Designing a minibinder against a LysR-type helix-turn-helix domain

The surface this binder covers is made of two helical stretches and the loop between them, on an HTH lysR-type domain-containing protein from Pararhodobacter oceanensis. It offers a cluster of alanines alongside larger nonpolar side chains, a histidine and some lysine.

Target sequence: MNDAQRDYDIARLRTFVAIVKTGDLQAAAEQLKTSHAQVSVRLRSLEDHWGVELFKRTPSGMILTAAGAALLPKARAILAESNPNPIRKRHDPGG

Starting binder, 64 residues: SRLRRIFEDFVAEVRPEYSEGVIRDLIQWFRDNYDYSQRELKGKSEDEIREYFRAALKVLAKAQ

Here is the predicted structure of the unmutated complex.
């Protein structure tokens, strides 16, 4: 994978995580400073790539599927790897 | 429990097809999501439960 492909994958993964955090496509779009349409396209692209549904639509919002739950820790790890200061926990591990 | 036994059988069935890393990730996923899975799969058939596990496996296999 070259850097351009990795950057594209990161945008999709950021979108996935934003939907998890907000529970709503429009709220995720606002958080990412992009359009609802772009969020929807990125989510569909991810689901097509993985061959699975990542969210269920419910009356109360978007909820992870089993596959979505499997992706989430991987997505966070990938984003932490590329994100400045992703490891700043509240404080050192103690001890 | 019934869910854990079905999971263990599922793992044994798929293990020859996947790397040790993928299998380890699947087992960790099951441990991390056990309470959610019990709730989601209450009253489901074994086939439905296996399909649920396979959806997670697909993601974990491709994420490698």
């Amino acid at each position: 994978m070259n850097d351009a492909q990795r950057d594209y994958d990161i945008a999709r993964l950021r979108t996935f995580v934003a939907i998890v955090k907000t529970g709503d496509l429009q709220a995720a779009a606002e958080q990412l400073k992009t359009s609802h349409a772009q969020v929807s396209v990125r989510l569909r692209s991810l689901e097509d790539h993985w061959g699975v549904e990542l969210f269920k639509r419910t009356p109360s919002g978007m909820i992870l599927t089993a596959a979505g739950a499997a992706l989430l820790p991987k997505a966070r790890a990938i984003l932490a790897e590329s994100n400045p200061n992703p490891i700043r926990k509240r404080h050192d591990p103690g001890g | 429990s019934r869910l854990r036994r079905i999971f263990e059988d599922f793992v044994a069935e798929v293990r020859p097809e996947y790397s040790e890393g993928v299998i380890r990730d699947l087992i960790q996923w099951f441990r991390d999501n056990y309470d959610y899975s019990q709730r989601e799969l209450k009253g489901k058939s074994e086939d439905e439960i296996r399909e649920y596990f396979r959806a997670a496996l697909k993601v974990l296999a491709k994420a490698q």

Every structure and binding effect described here is computed, not measured. Each round edits the working design, meaning the best one so far, and is compared with it.

Round 1. E17H replaces a glutamate in binder helix 1 that has no steady contact with the target. Where E17H is made, predicted affinity is preserved. The histidine makes no lasting contact either, which probably explains the result, and the working design stays as it is.

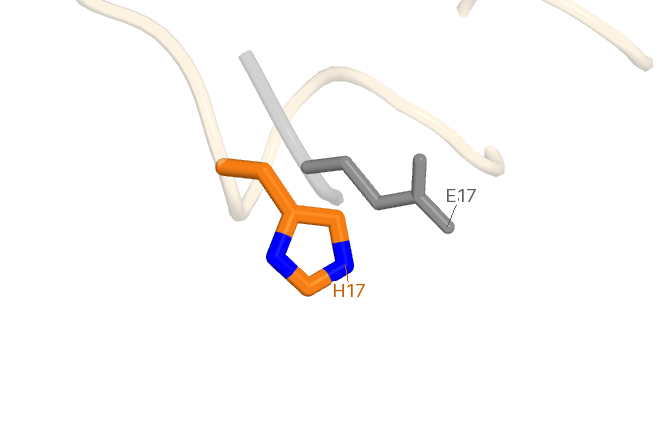
E17H, with the old side chain gray and the new one orange; target residues, blue in these close-ups, are too distant to appear here. Dashes in these pictures mark polar contacts in a single prediction; the text counts only contacts that most of the models share.

Round 2. W29I+Y52Q+A56I alters binder helices 2 and 3. Trp29 rests on target Ala66 and Ala70, Tyr52 rests on Ala66, and Ala56 grazes Ala66, Ala67 and Ala70. Once these edits are made, the binder is expected to grip more loosely than the working design does. The variant cannot be placed reliably on the target and is dropped. Losing aromatic cover over the alanines could be responsible, as could crowding at position 56.

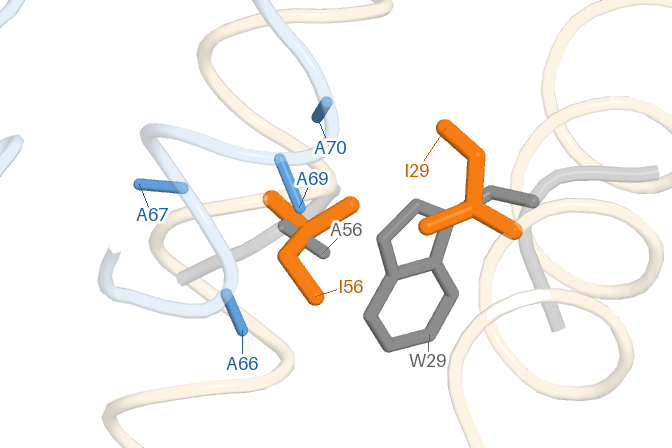
W29I and A56I beside target Ala66, Ala67, Ala69 and Ala70.

Round 3. A55D changes a helix 3 alanine that only brushes target Val52 and Ala67. Predicted binding by this variant surpasses that of the working design. Asp55 now sits against Val52, so its extra reach may help, though no contact points to a role for the charge. A55D is carried forward.

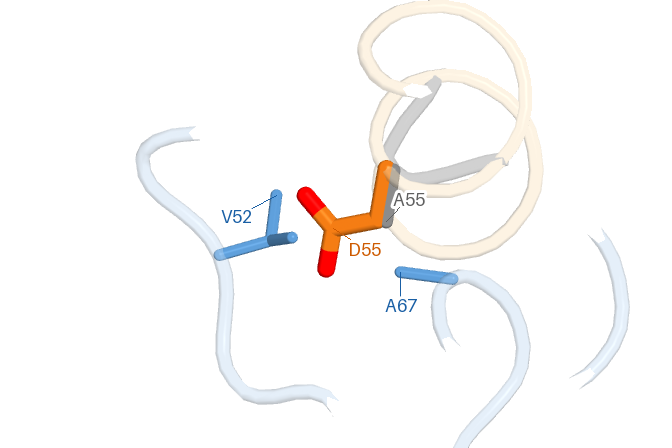
A55D with target Val52 and Ala67.

Round 4. A56S+L60M edits helix 3, where Ala56 skims the target's alanine cluster and Leu60 lies against target Ala70. The prediction for this pair, in short: a large setback. No dependable bound arrangement emerges, and neither edit is kept. A hydroxyl may be unwelcome on this nonpolar patch, or flexible methionine may fit less well than leucine.

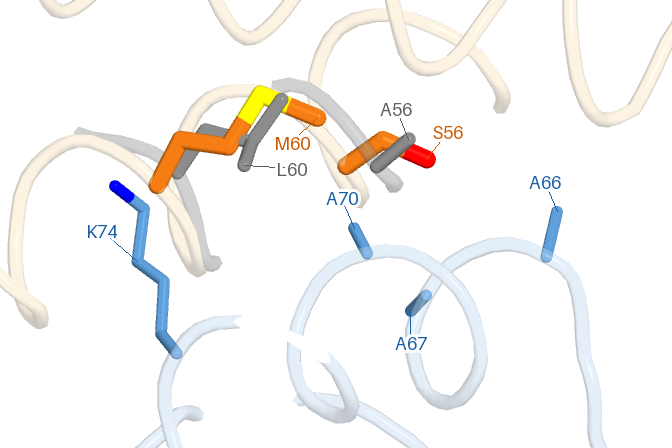
L60M and A56S near target Ala66, Ala67, Ala70 and Lys74.

Round 5. Y36F+A56V+K58G affects Tyr36 in helix 2, which hydrogen bonds to the backbone of target Leu64, along with Ala56 by the alanines and Lys58, which leans on target Val52 from helix 3. What this combination does to modelled binding is weaken it. Phe36 only grazes target Leu64, Thr65 and Ala66, Val56 presses on Ala66, and Gly58 loses touch with Val52. The lost packing, glycine's poor helix propensity or the bulk of valine could each contribute. The set is discarded.

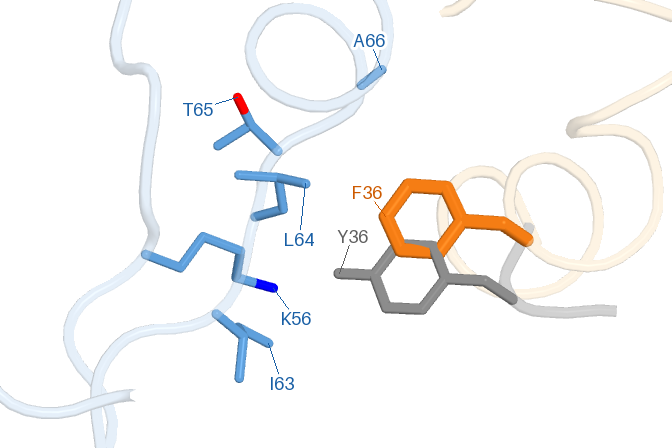
Y36F among target Lys56, Ile63, Leu64, Thr65 and Ala66.

Round 6. D9R+I27Y+Q38V+K42R changes Asp9 in helix 1, Ile27 and Gln38 in helix 2, and Lys42 in a loop, none in steady contact with the target. All told, the variant is predicted to bind more strongly. The new residues also stay off the target, so contacts do not explain the gain. All four edits join the working design.

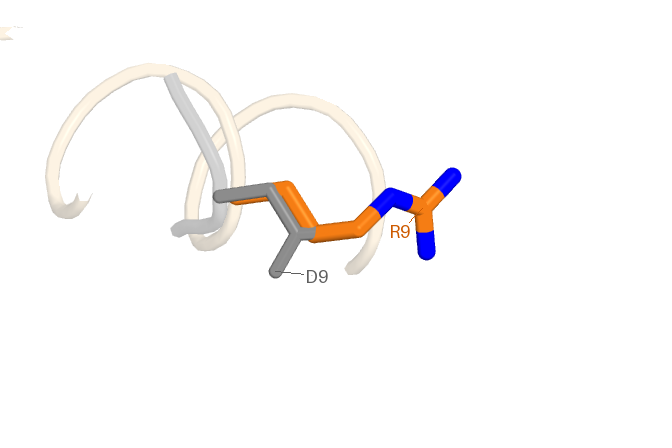
D9R, with no target residue near enough to draw.

Round 7. G21A+Y36A puts two alanines into helix 2, replacing Gly21, which has no stable target partner, and Tyr36, which bonds to the backbone of target Leu64. Where these edits are made, computed affinity climbs. Neither alanine engages the target, so the hydrogen bond is dispensable in this pairing. Alanine may steady the helix, particularly in place of glycine, but neither edit is tested alone. Both are kept.

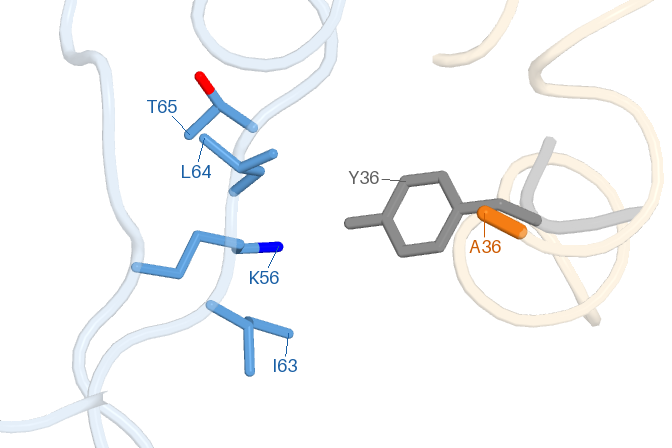
Y36A with target Lys56, Ile63, Leu64 and Thr65.

Round 8. D55M+L60V returns to helix 3. In the current model Asp55 only skims target Val52 and Ala67, while Leu60 rests on Ala70. With this pair in place, the binder is expected to hold the target more loosely than the working design does. Met55 makes the same faint contacts, and Val60 hardly reaches Ala70. Shortening residue 60 is a plausible cause, though losing the aspartate may matter too. The pair is dropped.

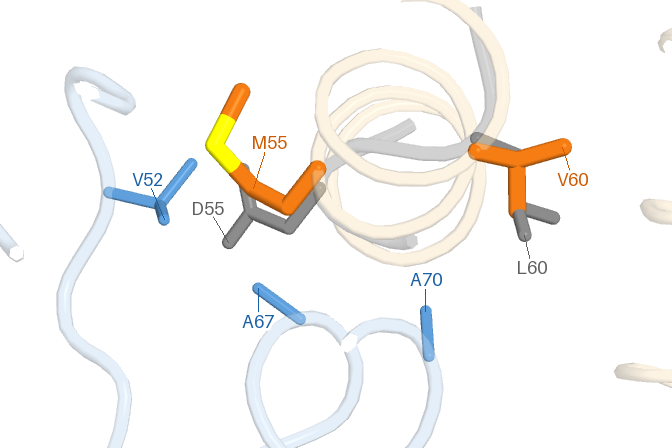
D55M and L60V beside target Val52, Ala67 and Ala70.

Round 9. E17H+E40A+K62E combines the first round's edit with two at the interface. Glu40 in helix 2 forms a salt bridge with target Lys56, and Lys62 in helix 3 hydrogen bonds to the backbone of target His49 and lies on Trp50. Modelled binding by this variant surpasses that of the working design. Glu62 settles against His49 and Trp50, His17 and Ala40 have no steady partners, and binder Ala63 comes off Trp50. Since E17H alone is neutral earlier, the gain probably comes from position 40, 62 or both, despite the lost polar bonds. All three edits go forward.

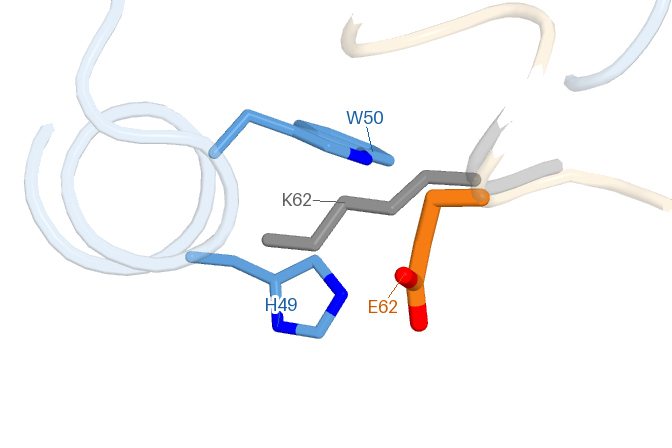
K62E next to target His49 and Trp50.

Round 10. N33I replaces a helix 2 asparagine that just brushes target Ala69. Summary for N33I: a large predicted setback. Ile33 brushes Ala69 in the same way, so the contacts offer no explanation. The binder may need a small or polar side chain here for its own structure, and Asn33 stays.

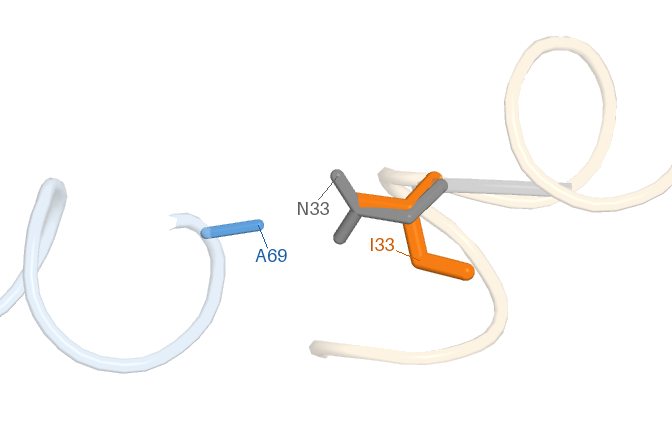
N33I with target Ala69.

Round 11. D55W+V59L enlarges two helix 3 residues. Asp55 sits against target Val52, and Val59 nestles among target Trp50, Ala67, Ala70 and Leu71. What the pair does to predicted binding is weaken it severely. The variant has no reliable placement and is set aside. The space around Val59 may be too snug for leucine, or tryptophan may be too big for position 55.

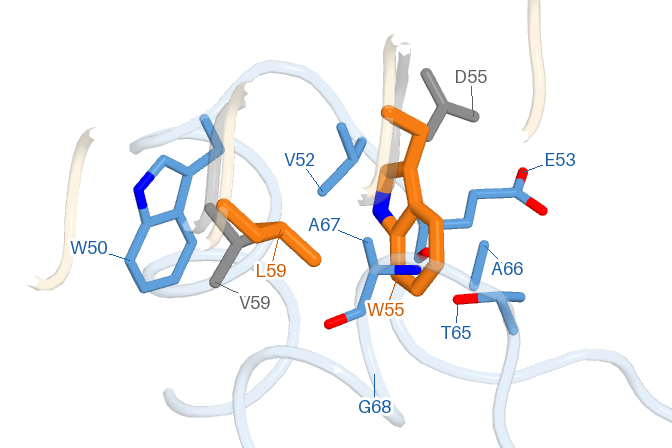
V59L and D55W laid onto the earlier design's pose, with target residues including Trp50, Val52 and Ala67.

Round 12. D25N+Y52H+E62D neutralizes Asp25 in helix 2, the salt bridge partner of target Lys74. It also shrinks Tyr52, over target Ala66, and Glu62, against target His49 and Trp50. All told, this variant is computed to bind far more weakly. Its position on the target is uncertain, and it is not kept. Asparagine cannot form the salt bridge and histidine offers less nonpolar surface than tyrosine, so either could be to blame.

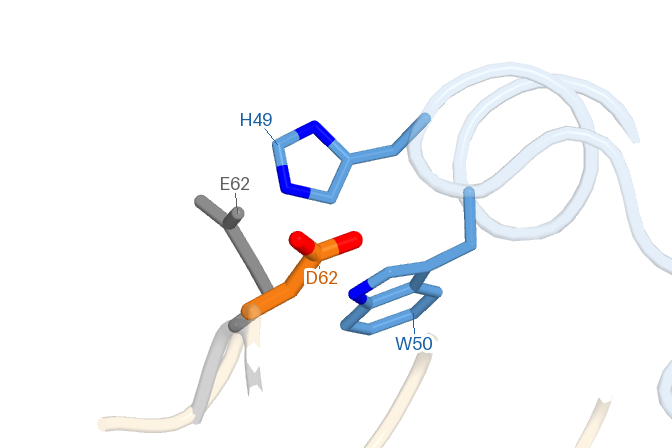
E62D overlaid on the earlier design's pose, near target His49 and Trp50.

Round 13. A40E+E62K restores two starting residues, replacing Ala40, which has no steady contact, and Glu62, which lies on target His49 and Trp50. Where this reversal is made, predicted affinity falls. Glu40 meets target Lys56 and regains its salt bridge, while Lys62 rests on Trp50 alone. Because binder His17 is unchanged, this supports crediting round 9 to positions 40 and 62, without separating them. Ala40 and Glu62 remain.

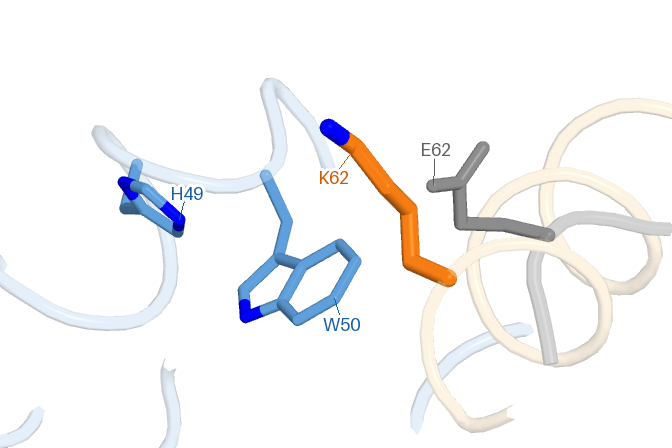
E62K beside target His49 and Trp50.

Round 14. Y52F+D55I+K58A+L60Y reworks helix 3, where Tyr52 covers target Ala66, Asp55 and Lys58 meet target Val52, and Leu60 meets target Ala70. Once these edits are made, the binder is expected to grip far more loosely than the working design does. No trustworthy complex results, and the set is dropped. Tyrosine may crowd position 60, or the packing around Val52 may suffer, but the effects cannot be untangled.

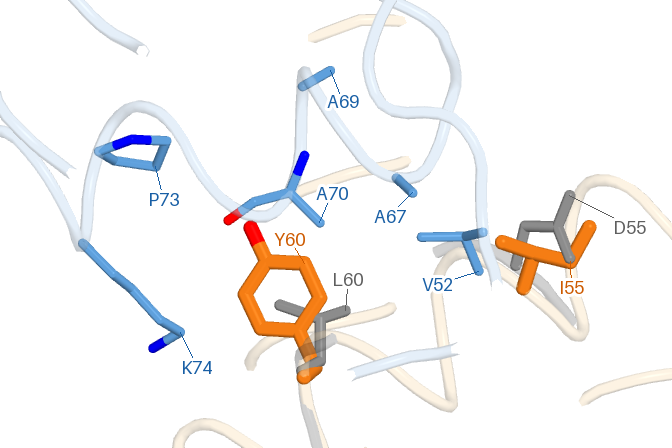
L60Y and D55I superimposed on the earlier design's pose, with target residues including Val52, Ala70, Pro73 and Lys74.

Round 15. D25E+W29L+A56Y lengthens the binder's partner for target Lys74 and swaps two residues over the alanines. By now Trp29 hydrogen bonds to the backbone of target Ala66 and covers Ala66, Ala69 and Ala70, while binder Ala56 sits against Ala66. Predicted binding by this variant trails that of the working design by a wide margin. It finds no convincing position and is discarded. As in round 2, a smaller residue 29 comes with a bigger residue 56, suggesting that bulk cannot simply move from one to the other.

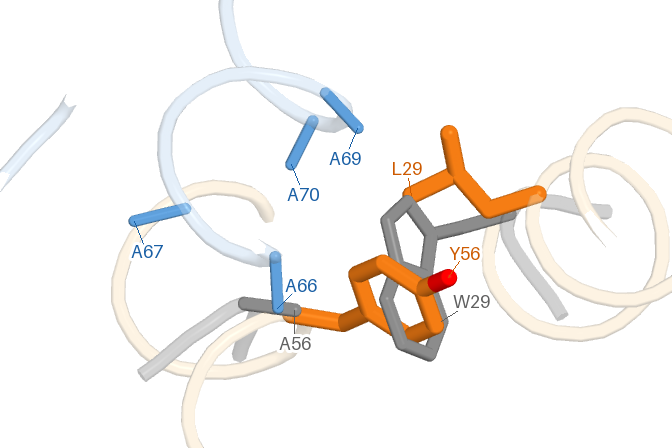
W29L and A56Y near target Ala66, Ala67, Ala69 and Ala70.

Round 16. Y52H+L60V shrinks the helix 3 residues that lie on target Ala66 and Ala70, respectively. The computed result for this pair: a major setback. His52 still meets Ala66, but Val60 only grazes Ala70 and Lys74. Binder Asp25 also loses its salt bridge to Lys74, and binder Lys58 leaves target Val52. The smaller side chains may let the binder shift, and neither is adopted.

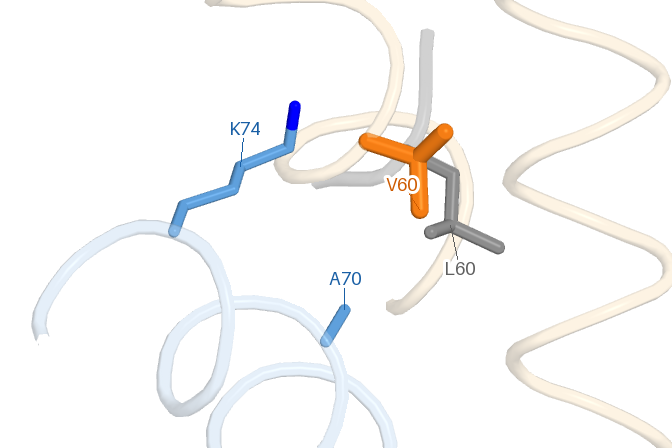
L60V with target Ala70 and Lys74.

Round 17. N33D+Y52D+L60A+E62V changes Asn33, close to target Ala69, and the helix 3 residues resting on target Ala66, on Ala70, and on His49 and Trp50. What this set does to modelled binding is weaken it greatly. Asp33 and Asp52 keep their predecessors' contacts, Ala60 merely skims Lys74, and Val62 retains only Trp50. Elsewhere, binder Lys58 bonds to the backbone of target Gly51 and Val59 reaches target Lys74, while Trp29 leaves target Ala69 and Ala56 leaves target Ala66. New charge beside the alanines and thinner nonpolar cover probably outweigh the added contacts. The set is dropped.

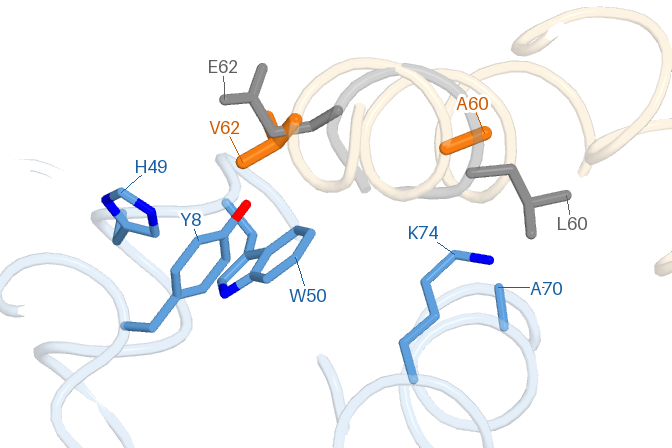
E62V and L60A with target Tyr8, His49, Trp50, Ala70 and Lys74.

Round 18. E62G removes the helix 3 side chain that lies against target His49 and Trp50. All told, the variant is predicted to bind about the same. Gly62 hardly touches Trp50, so the glutamate's packing seems to add little. Round 9's gain may therefore owe more to removing Lys62 or Glu40 than to adding Glu62. The working design is unchanged.

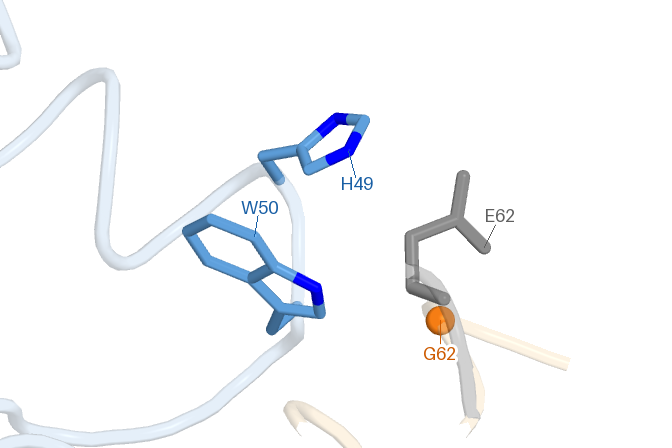
E62G next to target His49 and Trp50.

The best design overall is the one from round 9, predicted to bind far better than the start and with a confidently modelled interface. It carries D9R+E17H+G21A+I27Y+Y36A+Q38V+E40A+K42R+A55D+K62E.

Final sequence: SRLRRIFERFVAEVRPHYSEAVIRDLYQWFRDNYDASVRALRGKSEDEIREYFRDALKVLAEAQ

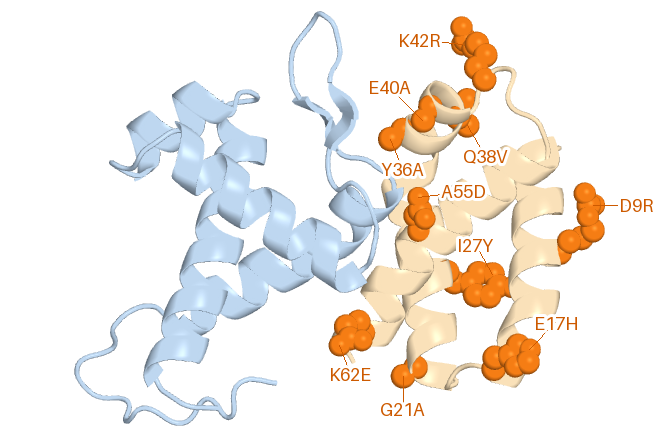
The whole final complex, with the target pale blue, the binder pale orange and side chains that differ from the start as orange spheres.

The predictions favor close, mostly nonpolar cover of the target's alanines by binder helices 2 and 3. That means aromatic Trp29 and Tyr52 over target Ala66, a small Ala56 alongside them, Leu60 on target Ala70, and Val59 tucked against target Trp50 and Leu71. Around this core, they favor an acidic Asp25 facing target Lys74, and Asp55 and Lys58 against target Val52. Most of these preferences are inferred from combined edits, whereas Asp55 over alanine and Asn33 over isoleucine are shown individually.

Peripheral polar bonds look less valuable, since designs score as better predicted binders after giving up those of Tyr36, Glu40 and Lys62, and position 62 accepts glutamate or glycine. The changes to avoid, on these predictions, are shrinking the core aromatics, enlarging residue 56 or 59, replacing Leu60 or Asn33, and disturbing the salt bridge to target Lys74.